# Fitting an antibody to a Rieske domain surface

How does a binder cover a surface that mixes oily side chains with polar and charged ones? This site on a bacterial Rieske domain-containing protein sets phenylalanine, leucine and isoleucine among histidine, glutamine and lysine. Burying the former is generally rewarding, but the latter need partners to replace the water they lose.

Target sequence: MKFLCDINALQNDSVVCAIGFSKNAKQYIVISQGKRIFVYRNRCPHLNKTLNPQDQQLLDLHNNFIFCANHSALFTIDQGLCIKGPCTGQYLQKVASKVVGQQLLIDS

Starting antibody Fv: VH: QVQLVQSGAEVKKPGSSVKVSCKASGGIFKKQSNALSWVRQAPGQGLEWMGGIFNRDGAANYAQKFQGRVTITADESTSTAYMELSSLRSEDTAVYYCARKFFLTDGHVWGQGTTVTVSS VL: DIQMTQSPSSVSTSVGDRVTITCRASQDIIAFLAWYQQKPGKAPKLLIYDAKYLKSGVPSRFSGSGSGTDFTLTISTLQPEDFATYYCQQDGSDIYTFGGGTKVDIK

This is the structural model for those sequences.
Amino acid sequence: MKFLCDINALQNDSVVCAIGFSKNAKQYIVISQGKRIFVYRNRCPHLNKTLNPQDQQLLDLHNNFIFCANHSALFTIDQGLCIKGPCTGQYLQKVASKVVGQQLLIDS
Amino acid sequence: QVQLVQSGAEVKKPGSSVKVSCKASGGIFKKQSNALSWVRQAPGQGLEWMGGIFNRDGAANYAQKFQGRVTITADESTSTAYMELSSLRSEDTAVYYCARKFFLTDGHVWGQGTTVTVSS
Amino acid sequence: DIQMTQSPSSVSTSVGDRVTITCRASQDIIAFLAWYQQKPGKAPKLLIYDAKYLKSGVPSRFSGSGSGTDFTLTISTLQPEDFATYYCQQDGSDIYTFGGGTKVDIK
């Protein structure tokens, strides 16, 4: 597993685009909700583009769903399931993750 | 705040087409994720959603009732959306609105409406 | 297309009354429902989005509730400026749909 980010960056029910070791600074979406952490690849299942190509918010106005700016699609936070938009029924690619000490590690 | 300014009223004969424009200050999709819809209202009747565009690169979506007669397009370089309705009938006499929903705010903006009258 | 059945089609009522308007969707739309107010000769005005959230600037006497297929708009204490026609709209699919409208008139 690789280091992705420090969990201190994830406080207060937040979403962060985490940086991989490439020029694409937005390879992963990390969502903290309560004490749970969800990690997905930052790729829209329909278009193979990042969900936020112009640095748009990755959560809807009320932090209930993951938002894709390409089609205004909504995904569930806990499953990555598209529930609104042209990719309804499709999933974000889930990334296996664990917390070790203060570090969030992923299986890239 | 963003405004939507529509083209002026039109009088049309049955069988012709009408093309209504909607200029969106600040661009249609430029800095904010939003949907742009066309909605009509015949005299004394309810609101009727015709179709919309939800992103810059996507095709328009149309209500089943208007499939084959309506074409919705957007020109980001002029910040203008268009709705074209073909094969007009007297029943198409209505006020036509463009409306803009912002997905990352609670912003909703409606154009002033364009009256289209279809008469012989 | 998802059909929205709105009721009642009209209501005669008085200032100060509680008014309840319902919409039923032909399929599950989760909470993706908006409520609009329209006065004659004017474009509709958004009151409530995503079933329950008040648009900024809308008075708190308006409230929305429901999820799935059944939704309710409530005006707790009707004011003179609330005589209007009200529409629900689902936006849970790529094809939006309005309800038939509810005209709220003075008794």

All structures and outcomes here are computational predictions, not experimental measurements. Antibody residues are marked HC (heavy chain) or LC (light chain), and unmarked residues belong to the target. Numbering is sequential along each chain. Each candidate is built from the working design, the best so far.

## HC R56L and LC F32L

Q: What happens when leucine replaces both an arginine and a phenylalanine?

A: The candidate comes out far behind in the prediction. Beforehand, HC Arg56 only grazes Gln54, while LC Phe32 in CDR-L1 lies against Phe65, Leu74, Ile83 and Lys84. Losing that broad ring is the likelier cause, but the new complex cannot be modelled reliably.

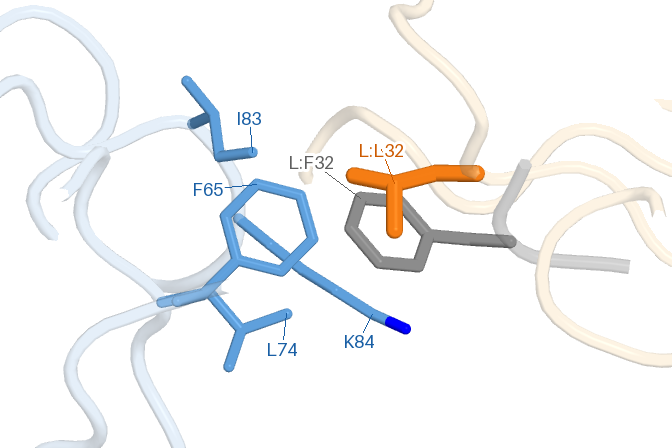
LC F32L beside target Phe65, Leu74, Ile83 and Lys84, with the old side chain gray, the new orange and the target's residues blue. Throughout, dashed lines are the polar contacts of just the one model drawn; the text goes by what most predictions agree on, which may be fewer bonds.

## HC N55Y and LC Y49S

Q: How does gaining one tyrosine and giving up another turn out?

A: The predicted effect is negative. HC Asn55 rests on His71, and the framework residue LC Tyr49 contacts Leu61 and hydrogen-bonds to His62. Serine may be too short or the new tyrosine too bulky; with no dependable structure, neither can be singled out.

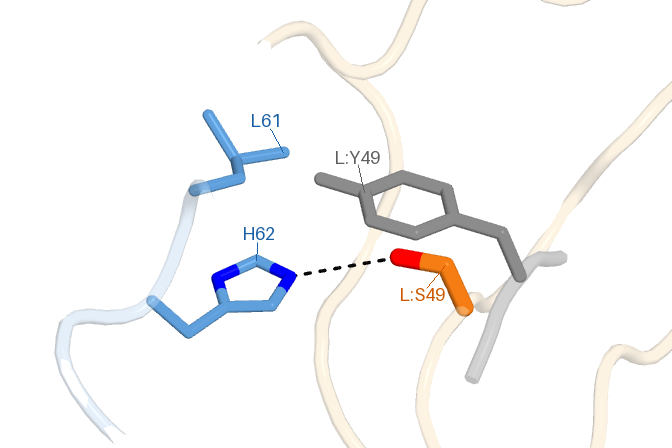
LC Y49S near target Leu61 and His62.

## HC N55F and LC I30P

Q: What about phenylalanine in CDR-H2 with proline in CDR-L1?

A: This is computed to be strongly unfavorable, and the binding geometry becomes uncertain. HC Asn55 meets His71, and LC Ile30 meets Ile83. Phenylalanine could crowd the histidine, while proline could distort the light-chain loop.

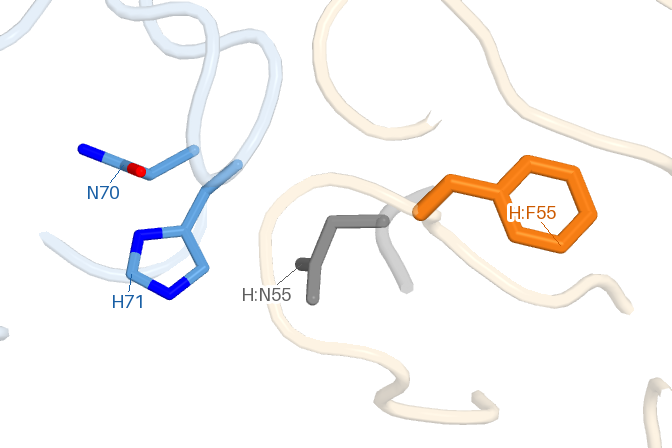
HC N55F overlaid on the earlier pose, near target Asn70 and His71.

## HC F103N, HC L104F and LC F32S

Q: What follows from removing two rings and adding one elsewhere?

A: The prediction puts it far behind, with no settled placement. In CDR-H3, HC Phe103 covers Phe67 and Ser72, and HC Leu104 contacts Gln57 and Phe67. Small polar replacements for HC Phe103 and LC Phe32 probably uncover two hydrophobic patches.

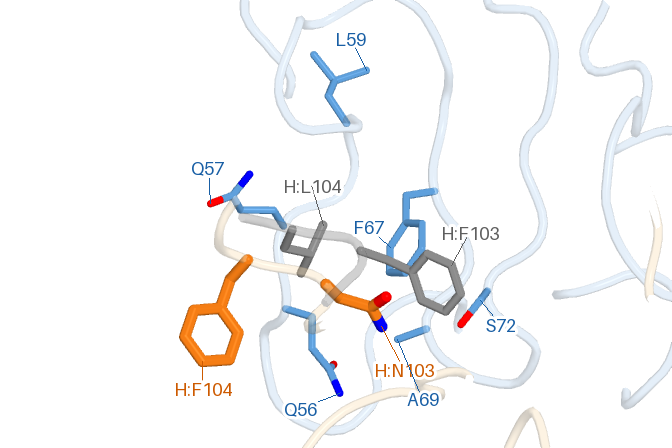
HC F103N and L104F overlaid on the earlier pose, near target Gln57, Phe67 and Ser72.

## LC D91Y and LC G92K

Q: How does CDR-L3 fare with tyrosine and lysine?

A: It comes out far ahead in the prediction, and both mutations enter the working design. LC Tyr91 keeps the aspartate's backbone hydrogen bond to Lys84 but loses its salt bridge. Where LC Gly92 merely brushes Ile83 and Lys84, LC Lys92 hydrogen-bonds to the Ile83 backbone. That bond, or a stiffer loop without glycine, may help, though neither mutation is tested alone.

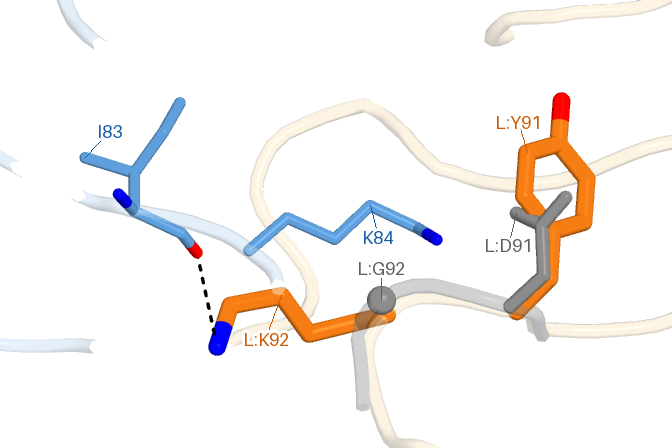
LC D91Y and G92K beside target Ile83 and Lys84.

## LC I30V, LC F32E and LC D94T

Q: What do valine, glutamate and threonine do in the light chain?

A: Their predicted effect is strongly negative, leaving the new contacts unresolved. Glutamate might pair with Lys84, but seems a poor substitute for a ring against Leu74 and Ile83. Valine also shortens a partner of Ile83, whereas LC Asp94 has only a faint contact with Pro86 to lose.

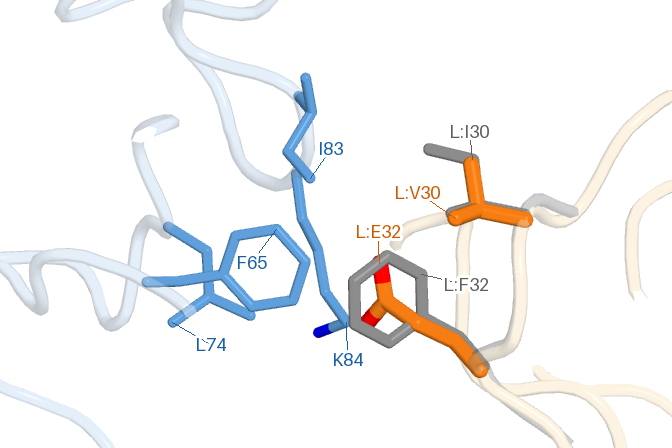
LC F32E and I30V overlaid on the earlier pose, near target Leu74, Ile83 and Lys84.

## HC S33F and LC Y53G

Q: What if CDR-H1 gains a ring while CDR-L2 loses one?

A: The pair is computed to be highly unfavorable, with no trustworthy pose. HC Ser33 already touches Phe67, so phenylalanine may not fit. Glycine removes the LC Tyr53 side chain, which leans on His62 and probably supplies that residue's hydrogen bond to Asn64.

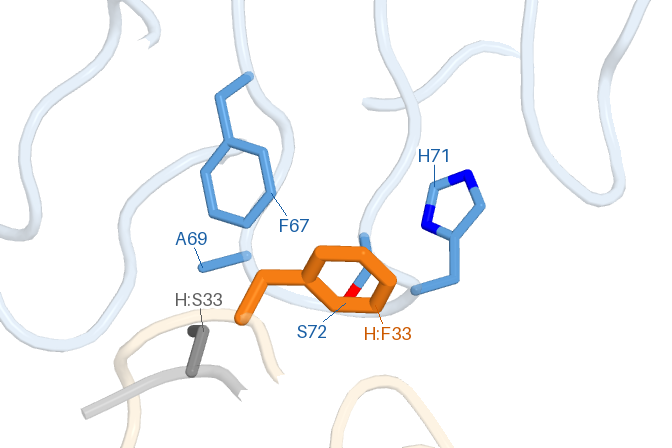
HC S33F overlaid on the earlier pose, near target Phe67 and Ala69.

## HC D106R and LC F32L

Q: How does LC F32L behave alongside a CDR-H3 charge reversal?

A: The candidate falls far behind in the prediction, its placement unclear. HC Asp106 only skims Leu61. A second setback with LC F32L points toward the lost ring, although the reversed charge could contribute.

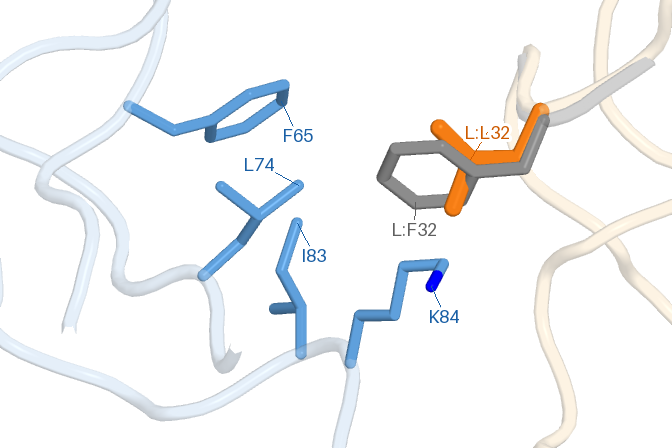
LC F32L overlaid on the earlier pose, near target Phe65, Leu74 and Ile83.

## HC S33V, HC F103S and LC Y53Q

Q: What results when a serine becomes valine and two aromatics become polar?

A: A large negative effect is predicted, without a reliable structure. Two partners of Phe67 change together, and His62 loses the LC Tyr53 ring. Reduced aromatic packing is a plausible cause.

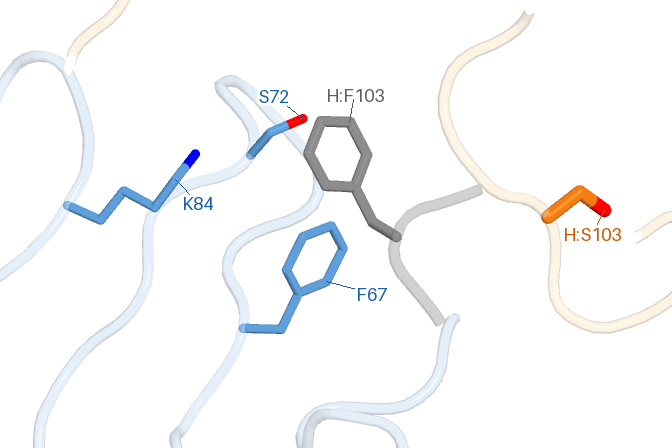
HC F103S overlaid on the earlier pose, near target Phe67 and Ser72.

## HC R56F and HC L104I

Q: How do an arginine-to-phenylalanine swap and a leucine isomer combine?

A: They come out far behind in the prediction, with no clear pose. HC Arg56 lightly touches Gln54, Ala69 and Asn70, and HC Leu104 sits against Gln57 and Phe67. Isoleucine branches nearer the backbone and may fit poorly, or the new ring may intrude.

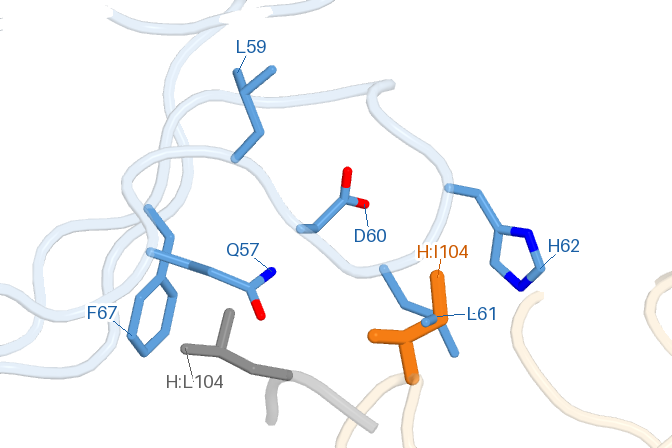
HC L104I overlaid on the earlier pose, near target Gln57 and Phe67.

## HC F103T, LC K92I and LC D94Y

Q: What comes of altering both CDR3 loops?

A: The result is computed to be very unfavorable, and its contacts are undetermined. Threonine probably covers Phe67 less well than HC Phe103, and isoleucine lacks a side-chain donor for the Ile83 backbone, the partner of LC Lys92. Tyrosine adds bulk near Pro86.

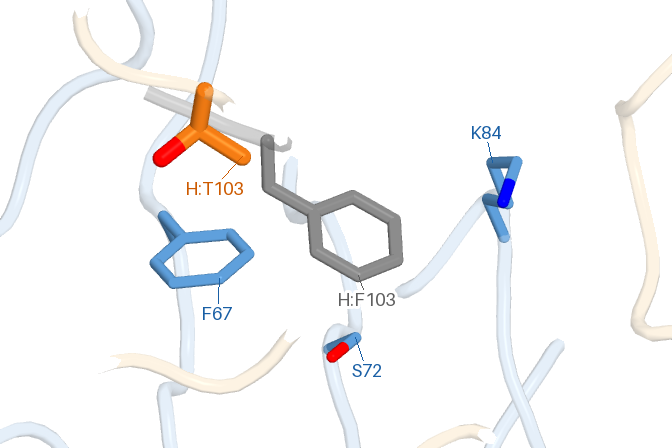
HC F103T overlaid on the earlier pose, near target Phe67 and Ser72.

## HC F29D and LC D94E

Q: What do a new acid in CDR-H1 and a longer one in CDR-L3 bring?

A: The predicted effect is positive, and the working design adopts both. HC position 29 makes no steady target contact before or after. LC Glu94 brushes Gly85 as well as Pro86, and HC Lys31 now settles against Gln54. CDR-H1 may shift, but the mutated residues' own contacts explain little.

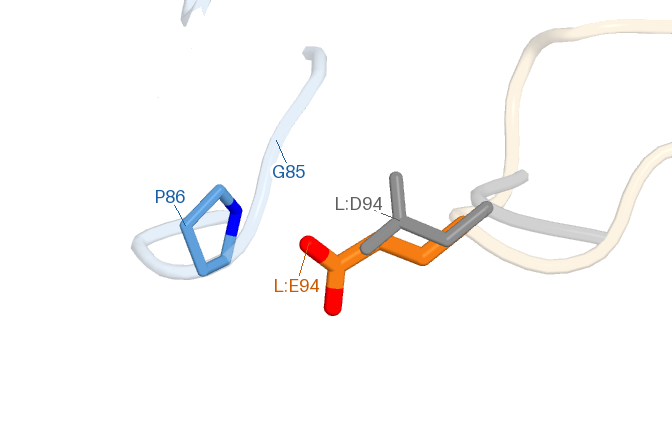
LC D94E beside target Gly85 and Pro86.

## HC F54L, HC L104E and LC Y91H

Q: Where do leucine, glutamate and histidine leave the design?

A: It lands far behind in the prediction, with no credible arrangement. HC Phe54 and LC Tyr91 make backbone hydrogen bonds to Ser72 and Lys84, respectively, which other residues could in principle retain. Suspicion therefore falls on placing a charge where HC Leu104 meets Phe67.

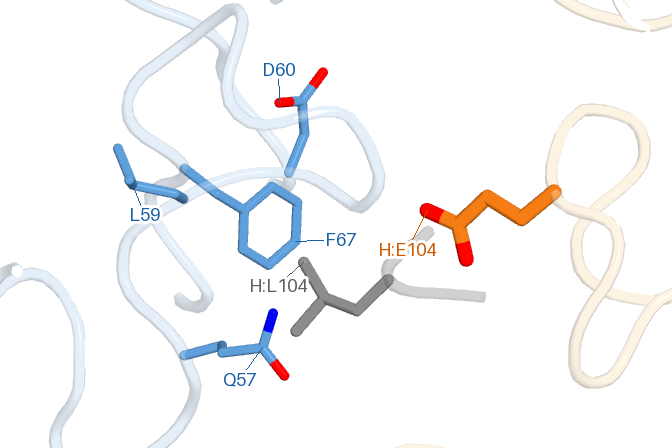
HC L104E overlaid on the earlier pose, near target Gln57, Asp60 and Phe67.

## HC D106K and LC F32K

Q: How does a new lysine on each chain perform?

A: The predicted effect is sharply negative, and the pose is uncertain. One lysine reverses a charge near Leu61. The other replaces LC Phe32, plausibly sacrificing packing on Leu74 and Ile83 while repelling Lys84.

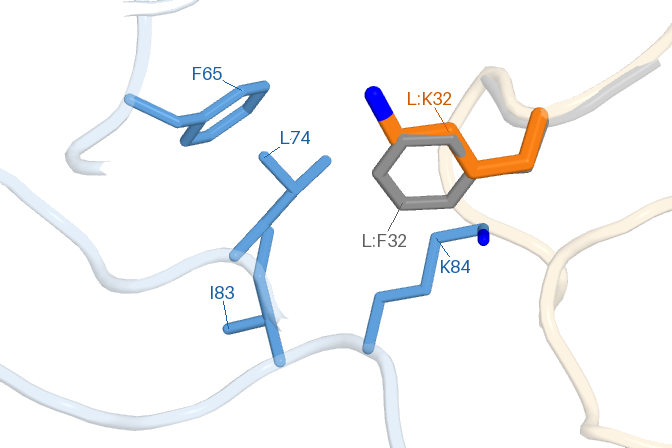
LC F32K overlaid on the earlier pose, near target Leu74, Ile83 and Lys84.

## HC F54Y, HC R56G and LC F32M

Q: What happens with tyrosine and glycine in CDR-H2, plus methionine in CDR-L1?

A: This is computed to be strongly unfavorable. In the working design, HC Arg56 now hydrogen-bonds to Gln54 and, backbone to backbone, to Asn70; glycine holds no steady contact. HC Tyr54 loses the backbone bond to Ser72, only grazing it and His71. LC Met32 reaches Leu74 and Lys84 but not Phe65 or Ile83. HC Lys31, HC Asn55 and LC Lys92 also lose contacts, suggesting widespread loosening.

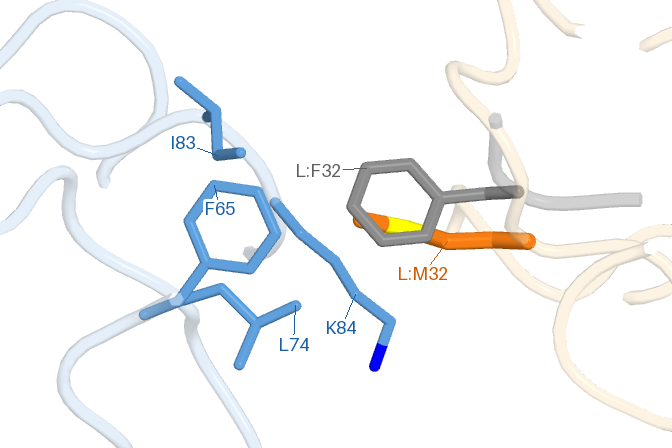
LC F32M beside target Phe65, Leu74, Ile83 and Lys84.

## HC N34S, HC F54Y and HC R56L

Q: What happens with tyrosine and leucine in CDR-H2, plus serine in CDR-H1?

A: The candidate comes out ahead in the prediction and becomes the working design. HC Tyr54 trades the Ser72 bond for packing against His71, and HC Leu56 trades arginine's bonds for contact with Ala69. HC position 34 stays off the interface.

Elsewhere, HC Ser33 hydrogen-bonds to the Ala69 backbone and HC Lys30 gains a backbone bond to Gln56, while HC Lys31 leaves Gln54, HC Asn55 leaves His71 and LC Phe32 leaves Phe65. The new arrangement apparently outweighs these losses. HC F54Y and R56L each appear earlier in losing candidates that also replace LC Phe32, so a poor combination need not condemn every member.

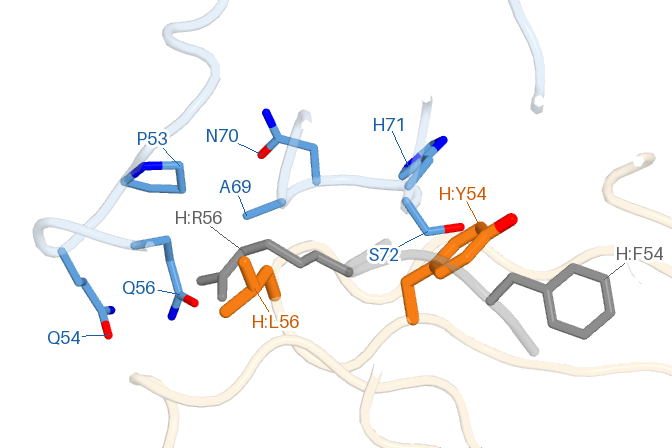
HC R56L and F54Y near target Gln54, Ala69, Asn70, His71 and Ser72.

## HC F103I and HC L104M

Q: How does CDR-H3 respond to different hydrophobic residues?

A: The predicted effect is large and negative. HC Ile103 keeps Phe67 but loses Ser72, while HC Met104 retains leucine's contacts with Gln57, Asp60 and Phe67. HC Ser33 and HC Leu56 both leave Ala69, although HC Lys31, LC Tyr91 and LC Lys92 regain earlier contacts. Shape seems to matter beyond hydrophobicity alone.

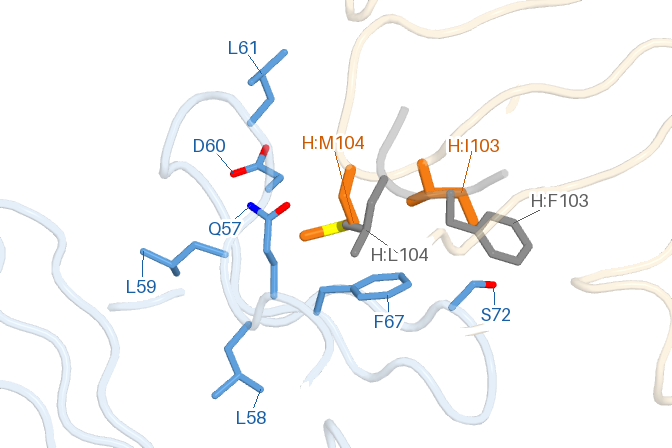
HC L104M and F103I near target Gln57, Asp60, Phe67 and Ser72.

## What this target wants from a binder

The best design carries HC F29D, N34S, F54Y and R56L with LC D91Y, G92K and D94E. It comes out far ahead of the start in the prediction, with a confidently modelled interface.

Final sequence: VH: QVQLVQSGAEVKKPGSSVKVSCKASGGIDKKQSSALSWVRQAPGQGLEWMGGIYNLDGAANYAQKFQGRVTITADESTSTAYMELSSLRSEDTAVYYCARKFFLTDGHVWGQGTTVTVSS VL: DIQMTQSPSSVSTSVGDRVTITCRASQDIIAFLAWYQQKPGKAPKLLIYDAKYLKSGVPSRFSGSGSGTDFTLTISTLQPEDFATYYCQQYKSEIYTFGGGTKVDIK

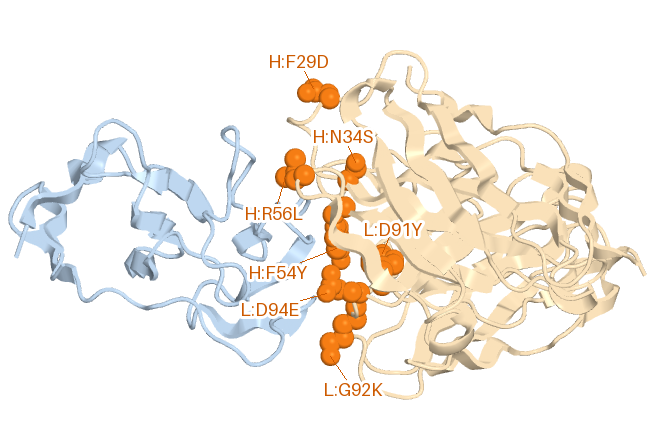
The final complex, with the target pale blue, the binder pale orange and side chains differing from the start as orange spheres.

The predictions favor two hydrophobic anchors: the LC Phe32 ring against Leu74, Ile83 and Lys84, and HC Phe103 with HC Leu104 against Phe67. Every candidate altering them falls far behind, though each carries more than one mutation.

Around these anchors, the preferred design places small, polar HC Ser33 and aliphatic HC Leu56 on Ala69, with aromatic HC Tyr54 and hydrogen-bonding HC Asp57 on His71. LC Tyr49, LC Asp50 and LC Tyr53 surround His62, and LC Ile30 covers Ile83. In CDR-L3, LC Lys92 now bonds backbone to backbone with Gly85, and LC Glu94 rests on Pro86.

The predictions argue against shrinking, charging or even conservatively reshaping the anchors. They favor exploring the surrounding CDR-H1, CDR-H2 and CDR-L3 positions while those side chains stay intact.